Side-chain changes in a minibinder against a NadR/Ttd14 AAA domain protein

The target, a NadR/Ttd14 AAA domain-containing protein from unclassified Bacteroidota, possibly a single domain of it: MKKIVLIGAESTGKTTMAKQLAKYYNTIFLHEYAREYIENLKRNYCYKDLIKISKKQIELENKYKKKANKYFFLDTDLIITKIWFLEVFKKIPYFLEKKILENKADLYLIMATDIKWEFDKTRENGNQKIRNYLQNLYEKELINYNFNYEIIKGKNEKRFENALLKIENFFSKKIIF

The starting minibinder, 79 residues long: MTEQEAAAIALEMLKRLFERADAMSDGEFARALERSREEQVEQGGRSEEDAERIFQQVKKLIPQGLYSPEELERRLAAQ

Co-folded model of the target and the binder:
Amino acid sequence: MKKIVLIGAESTGKTTMAKQLAKYYNTIFLHEYAREYIENLKRNYCYKDLIKISKKQIELENKYKKKANKYFFLDTDLIITKIWFLEVFKKIPYFLEKKILENKADLYLIMATDIKWEFDKTRENGNQKIRNYLQNLYEKELINYNFNYEIIKGKNEKRFENALLKIENFFSKKIIF
Amino acid sequence: MTEQEAAAIALEMLKRLFERADAMSDGEFARALERSREEQVEQGGRSEEDAERIFQQVKKLIPQGLYSPEELERRLAAQ
């Protein structure tokens, strides 16, 4: 079984891509638990909330991976959570680094920020700057770990086709000198 | 200051930054975002502690994938 993680800022098509890929390969994907947790929270979140989110995400990954076939797709990763900890709280919990290394994906797909999400210029320009800021942090982190990743660009069906090509090329590679 | 007061100020700072975003490179925007705490102390007259509270609230908004200042206002009003 190969684990493939989708990484990206909000509104980059991450969840849609995870669903499309899981359907195409006749397998499952794991939803981002953080969204459910935050949406149900009746207060602003704190450091302990991110710890709970992290631990629950790990638990759910372990539970659901045994239902996957050739590929297991994840609509989030502990790398996103690590950056979340660092950006907001300037520290990470002691277990997180070890878990990132233990739960390394076989391939990470960075969802590019090339999709326009809305047509209001001020909102789209500002939100695009934020998405680019986050993508830079995610990519730097993957590079620092020396993890395998590809950046997925394009619109609509082309974006999905590009993801398929990147996945197939990565896992079908022969060693070439 | 209270967490709610800091969050409201953070929203206004982000709105002003969004208004300037079209004139900025990605790097310039990132630096402006990171320096917003220092501006609150130097030009806003705030204590270091209050400026840090506001800055943390700015950072809390980023991972939530908020699309617009109006949507941010709506979410804050519901708290």

The binder's first two helices lay against the target stretch from Asn125 to Tyr133. Its third helix ran from target Ile130 and Leu134 across Trp84, Glu87 and Val88 to the loop bearing Asn44 and Tyr45, and its fourth reached target Arg123. All structures and binding effects here were computed, not measured. Each variant was made from the best design so far, called the parent, and every mutation was in the binder.

1. Phe29Ile+Leu33Asn changed two residues of helix 2. Phe29 had packed on target Lys129 and Ile130, and Leu33 on target Tyr133. Against the parent, this variant lost heavily on predicted affinity. It could not be placed reliably on the target. Shrinking one hydrophobic side chain and making the other polar probably weakened the patch, though their shares could not be separated.

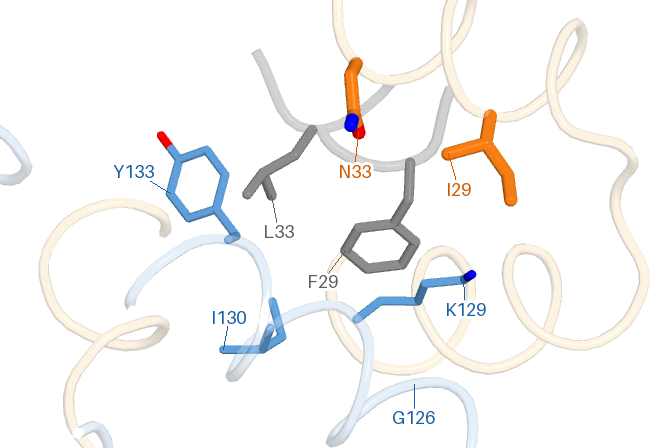
Phe29Ile+Leu33Asn in the parent's pose near target Lys129, Ile130 and Tyr133, with old side chains gray, new ones orange and target residues blue. Here and below, any dashes link polar atoms that lie close in one sampled model; the discussion ignores those that don't recur across predictions.

2. Ala21Tyr+Asp26Asn came next. Ala21, in helix 1, had only grazed target Asn125, Gly126 and Lys129, while Asp26, in helix 2, had a salt bridge to Lys129 and a hydrogen bond to Asn132. The variant was predicted to underperform the parent by a wide margin, and its binding mode was uncertain. Crowding by tyrosine, loss of the aspartate's charge, or both could have been responsible.

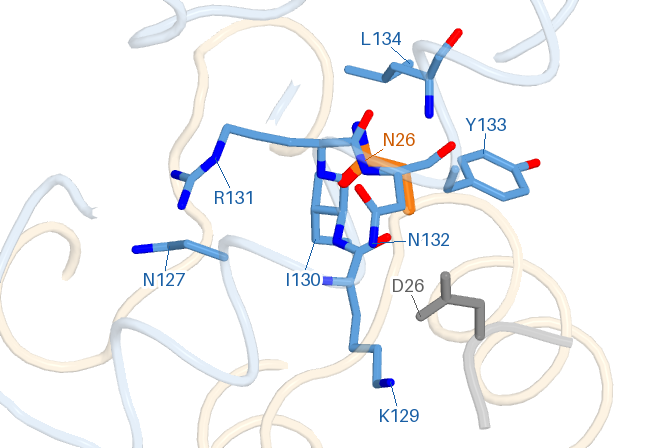
Asp26Asn in the parent's pose near target Lys129 and Asn132.

3. Ala21Lys changed the same small residue beside target Asn125, Gly126 and Lys129, this time alone. After it, the binder was expected to hold the target far more loosely, and no dependable complex emerged. Since tyrosine had also fared badly here, limited room was a plausible explanation. Lysine may additionally have repelled Lys129.

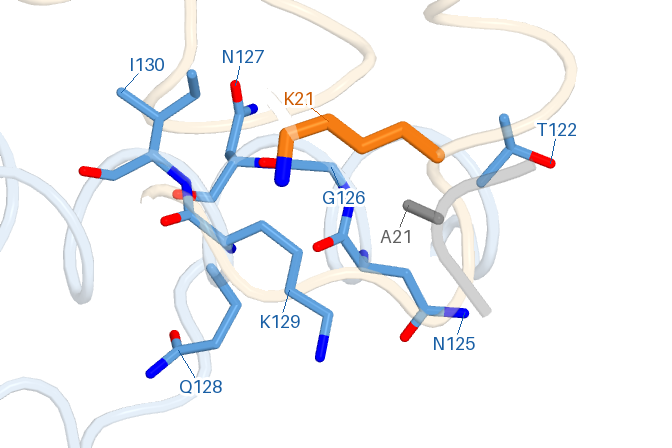
Ala21Lys in the parent's pose near target Asn125, Gly126 and Lys129.

4. Ile62Lys+Tyr67Phe altered helix 3, where Ile62 had rested on target Ile130 and Leu134, and the backbone of Tyr67 had hydrogen-bonded to Asn127. Predicted binding went down sharply, leaving no trustworthy pose. Phenylalanine keeps the same backbone, so the likelier cause was a charge forced against two hydrophobic residues, but neither mutation was tested alone.

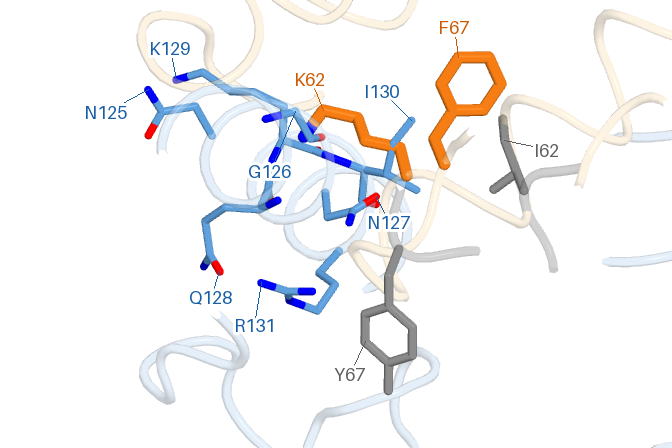
Ile62Lys+Tyr67Phe in the parent's pose near target Asn127 and Ile130.

5. Gly65His added a side chain in helix 3, where glycine had made only marginal contact with target Glu10. Computed binding deteriorated greatly, and the binder's placement became unclear. So faint a contact did not explain the loss; perhaps the ring had no room.

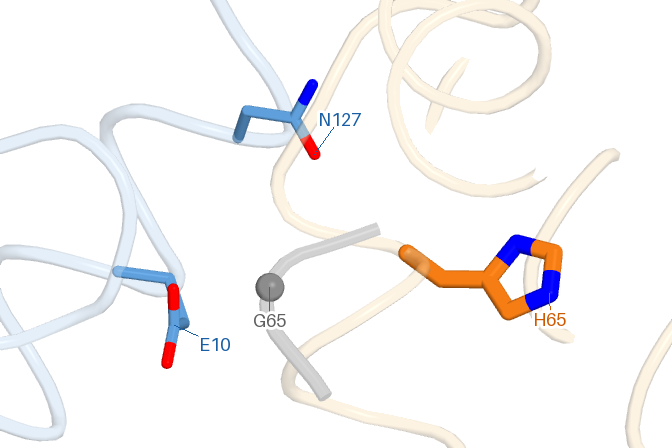
Gly65His in the parent's pose near target Glu10 and Asn127.

6. Glu3Gln removed a charge early in helix 1, where Glu3 had hydrogen-bonded to target Asn44. When it was introduced, predicted binding held roughly steady, and the parent was retained. Gln3 made no lasting contact, suggesting that this peripheral hydrogen bond contributed little.

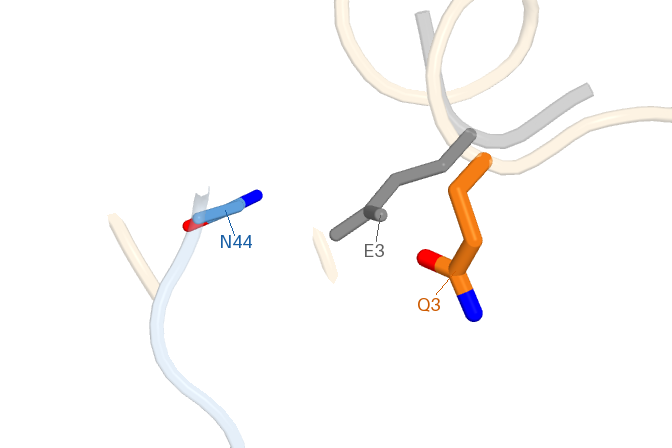
Glu3Gln beside target Asn44.

7. Lys60Pro replaced a helix 3 residue that had packed on target Tyr45, Val88 and Phe89. It had also made two hydrogen bonds with Tyr45, one through its own backbone and one to the tyrosine's. This variant fell far behind the parent on predicted affinity and had no reliable pose. Proline lacks lysine's reach and hydrogen-bond donors, and probably distorted the helix too.

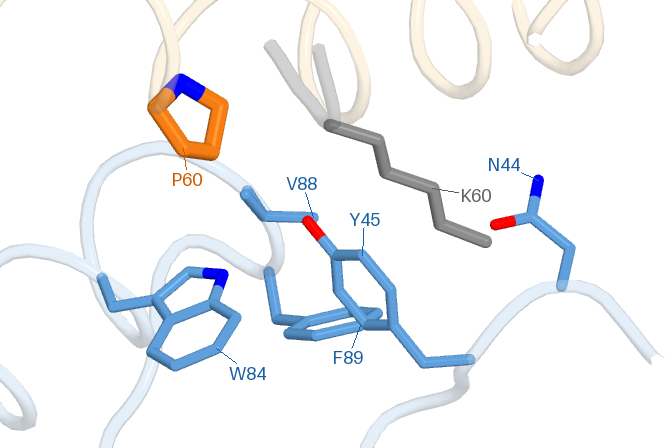
Lys60Pro in the parent's pose near target Tyr45, Val88 and Phe89.

8. Gln64Met+Tyr67Ala changed two residues of helix 3. Gln64 had brushed target Glu10 and Tyr45, and Tyr67 had its backbone hydrogen bond to Asn127. The variant was predicted to outperform the parent greatly and became the new parent. The binder shifted, with Met64 packing on target Ile38 and Tyr45, and Ala67 on Trp84. Binder Phe18 moved from Asn127 to Arg123, and Leu66 reached Ala9. Two like-charge pairings disappeared, binder Glu34 with Glu87 and binder Arg37 with Lys90, while one arose between binder Lys15 and Arg123. Removing a bulky ring and adding a nonpolar chain may have let the helix seat better, but the gain belonged to the pair.

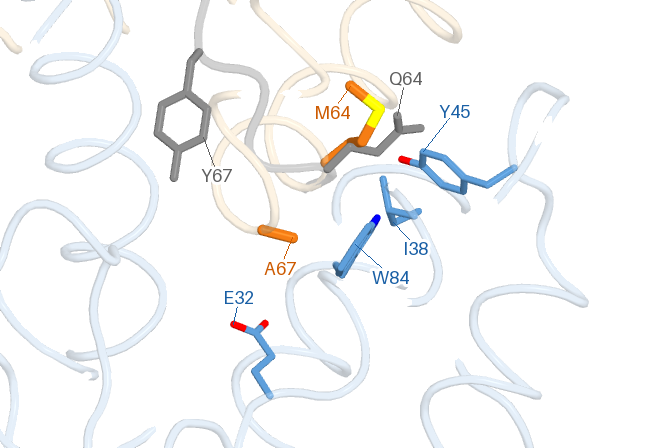
Gln64Met+Tyr67Ala near target Ile38, Tyr45 and Trp84, with the old binder laid onto the new pose.

9. Leu33Val+Glu70Leu involved helices 2 and 4. Leu33 had packed on target Tyr133, and Glu70 by now formed a salt bridge with Arg35 while lying near the like-charged Glu39. The modelled binder held the target more loosely than the parent did. Val33 had no persistent contact, and Leu70 merely skimmed Glu39. Binder Phe29 also lost Ile130, and Lys59 its hydrogen bond to Tyr133. Lost packing and the lost salt bridge apparently outweighed any relief from repulsion.

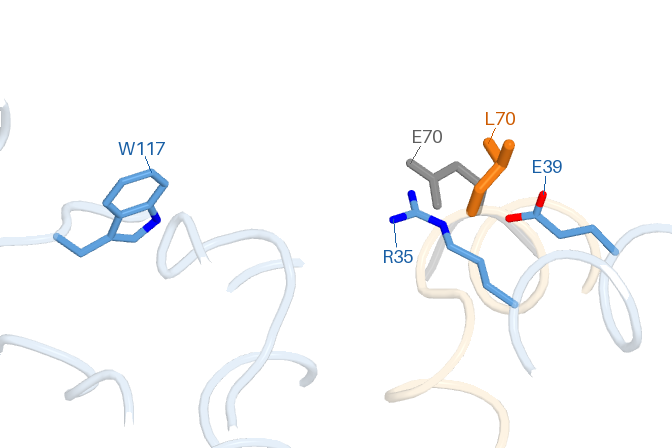
Glu70Leu near target Arg35, Glu39 and Trp117.

10. Phe29Tyr+Met64Ala changed the ring lying on target Lys129 and Ile130 and the methionine lying on Ile38 and Tyr45. Expected binding dropped steeply, and no convincing complex was found. The added hydroxyl may have been awkward to bury, or alanine may have left a gap.

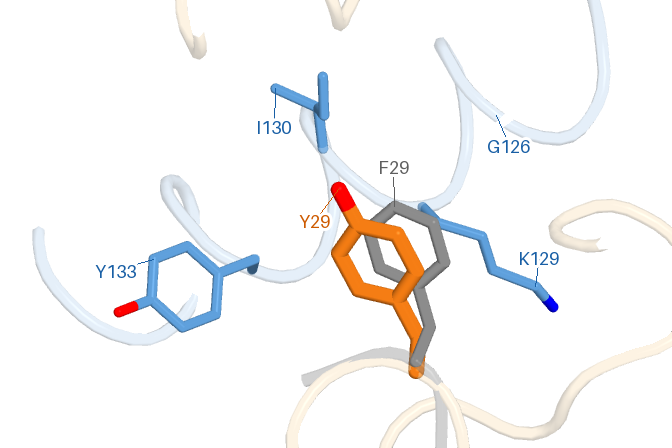
Phe29Tyr in the parent's pose near target Lys129 and Ile130.

11. Phe18Asn+Asp26Met replaced a helix 1 ring that had packed on target Arg123, Gly126 and Ile130, along with the aspartate bound to Lys129 and Asn132. Predicted binding worsened severely, and the pose was unresolved. Either a lost hydrophobic surface or a lost salt bridge could have accounted for this.

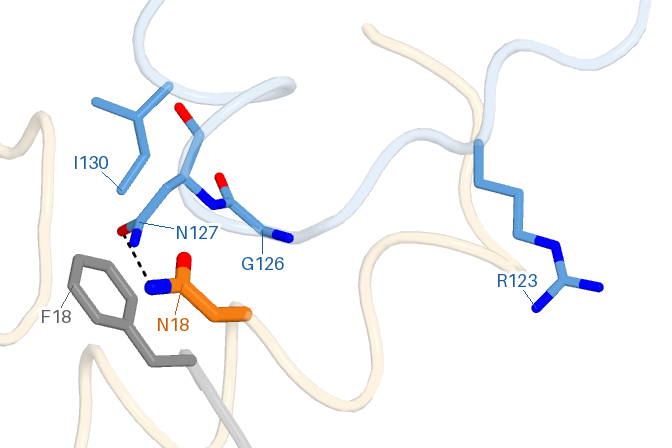
Phe18Asn near target Arg123, Gly126 and Ile130.

12. Lys60Met+Glu73Arg changed the lysine that had bonded to target Tyr45 and packed on Val88, and a helix 4 glutamate salt-bridged to Arg123. With both introduced, computed binding declined markedly. The binder shifted: Met60 lay on target Trp84, Glu87 and Leu134, Leu61 took over the packing on Tyr45, and Arg73 sat near Arg123. Binder Gln56 and Gln57 lost their hydrogen bonds to Val88 and Asn44. New packing seemingly could not offset the broken polar contacts and the repulsion.

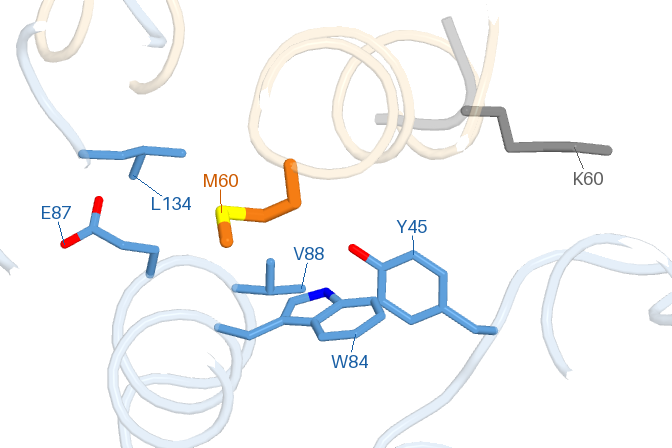
Lys60Met near target Tyr45, Trp84, Glu87 and Leu134, with the old binder laid onto the new pose.

13. Lys15Glu reversed a helix 1 charge that had sat close to the positive Arg123 of the target. Against the parent, the variant lost badly on predicted affinity. Glu15 did form a salt bridge with Arg123, but the pose moved. Binder Pro63 left Val88, Leu66 left Ala9 and Arg131, and the like-charge pairings of binder Glu34 and Arg37 returned. A locally attractive pair may have pulled the binder out of a better overall fit.

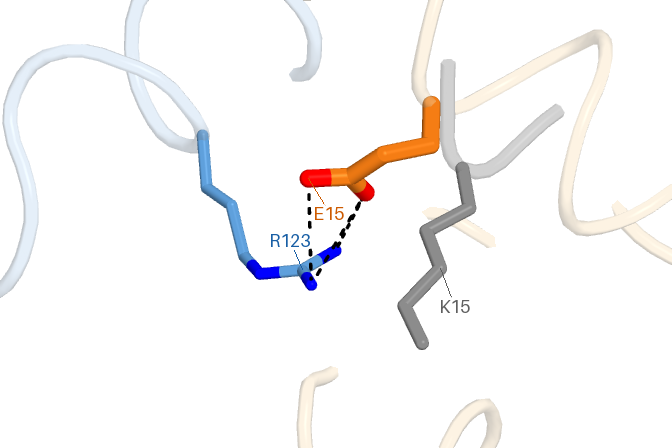
Lys15Glu beside target Arg123.

14. Lys60Met, now alone, replaced the lysine on target Tyr45 and Val88. It was predicted to underperform the parent, though by less than the double mutation, implying that Glu73Arg had added to that loss. Met60 packed on target Trp84, Glu87 and Val88 without bonding to Tyr45. In the shifted pose, binder Asp26 lost Asn132, and Gln56 its hydrogen bond to Val88. Every replacement of Lys60 had fared worse, consistent with its Tyr45 bonds holding helix 3 in register.

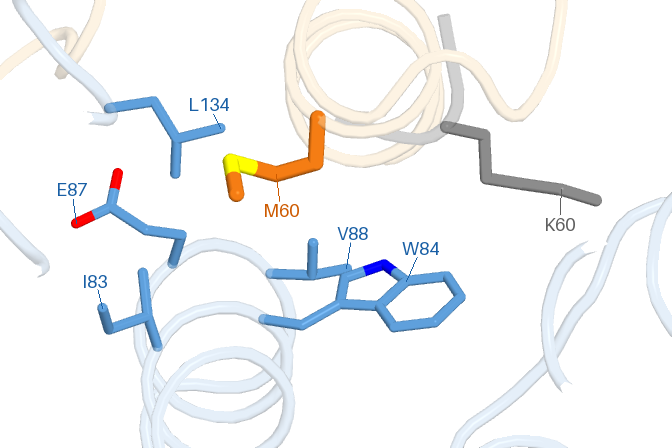
Lys60Met near target Trp84, Glu87 and Val88, with the old binder laid onto the new pose.

15. Pro63Phe replaced a helix 3 proline that had packed on target Trp84 and Val88. Afterwards, the binder was predicted to hold the target more tightly, and the mutation was kept. Phe63 retained both contacts and added Ile83, Glu87 and Leu134. Binder Gln56 and Lys59 gained packing on Val88, although Met64 lost Ile38 and Tyr45. The ring probably filled a largely hydrophobic hollow, and removing proline may also have steadied the helix.

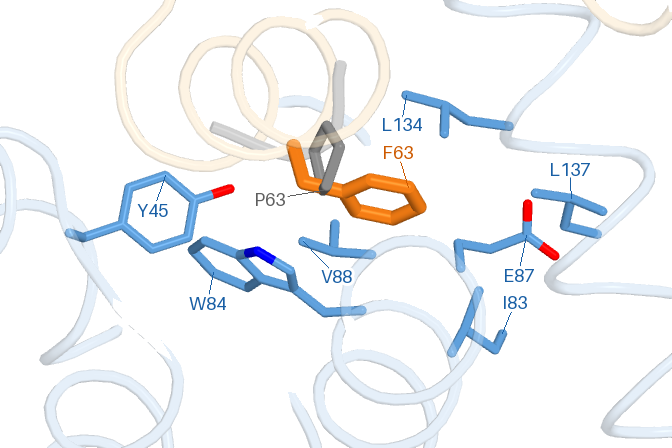
Pro63Phe near target Ile83, Trp84, Glu87, Val88 and Leu134.

The best design carried Pro63Phe+Gln64Met+Tyr67Ala. It had a confidently modelled interface and far better predicted binding than the start.

Its sequence: MTEQEAAAIALEMLKRLFERADAMSDGEFARALERSREEQVEQGGRSEEDAERIFQQVKKLIFMGLASPEELERRLAAQ

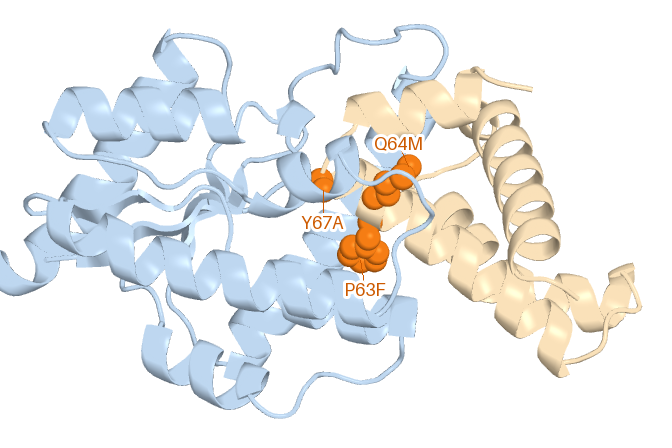
The final complex, with the target pale blue, the binder pale orange and side chains differing from the start as orange spheres.

Overall, the predictions favored a hydrophobic core, with an aromatic ring at binder position 63 against target Trp84, Val88 and Leu134. Met64 and a small Ala67 were favored as a pair, although methionine's own packing did not persist. Binder Phe18, Phe29 and Ile62 on target Ile130, and Leu33 on Tyr133, appeared worth keeping, though each was changed only alongside another residue.

Around that core, the predictions favored Lys60 bonded to target Tyr45. Paired mutations also pointed to acidic residues at binder positions 26, 70 and 73, facing target Lys129, Arg35 and Arg123, whereas the hydrogen bond from binder Glu3 seemed dispensable. The predictions disfavored large side chains at positions 21 and 65, proline at 60, and variants that put polar groups into the hydrophobic patches. They also disfavored glutamate at 15, whose new salt bridge came with a poorer fit elsewhere.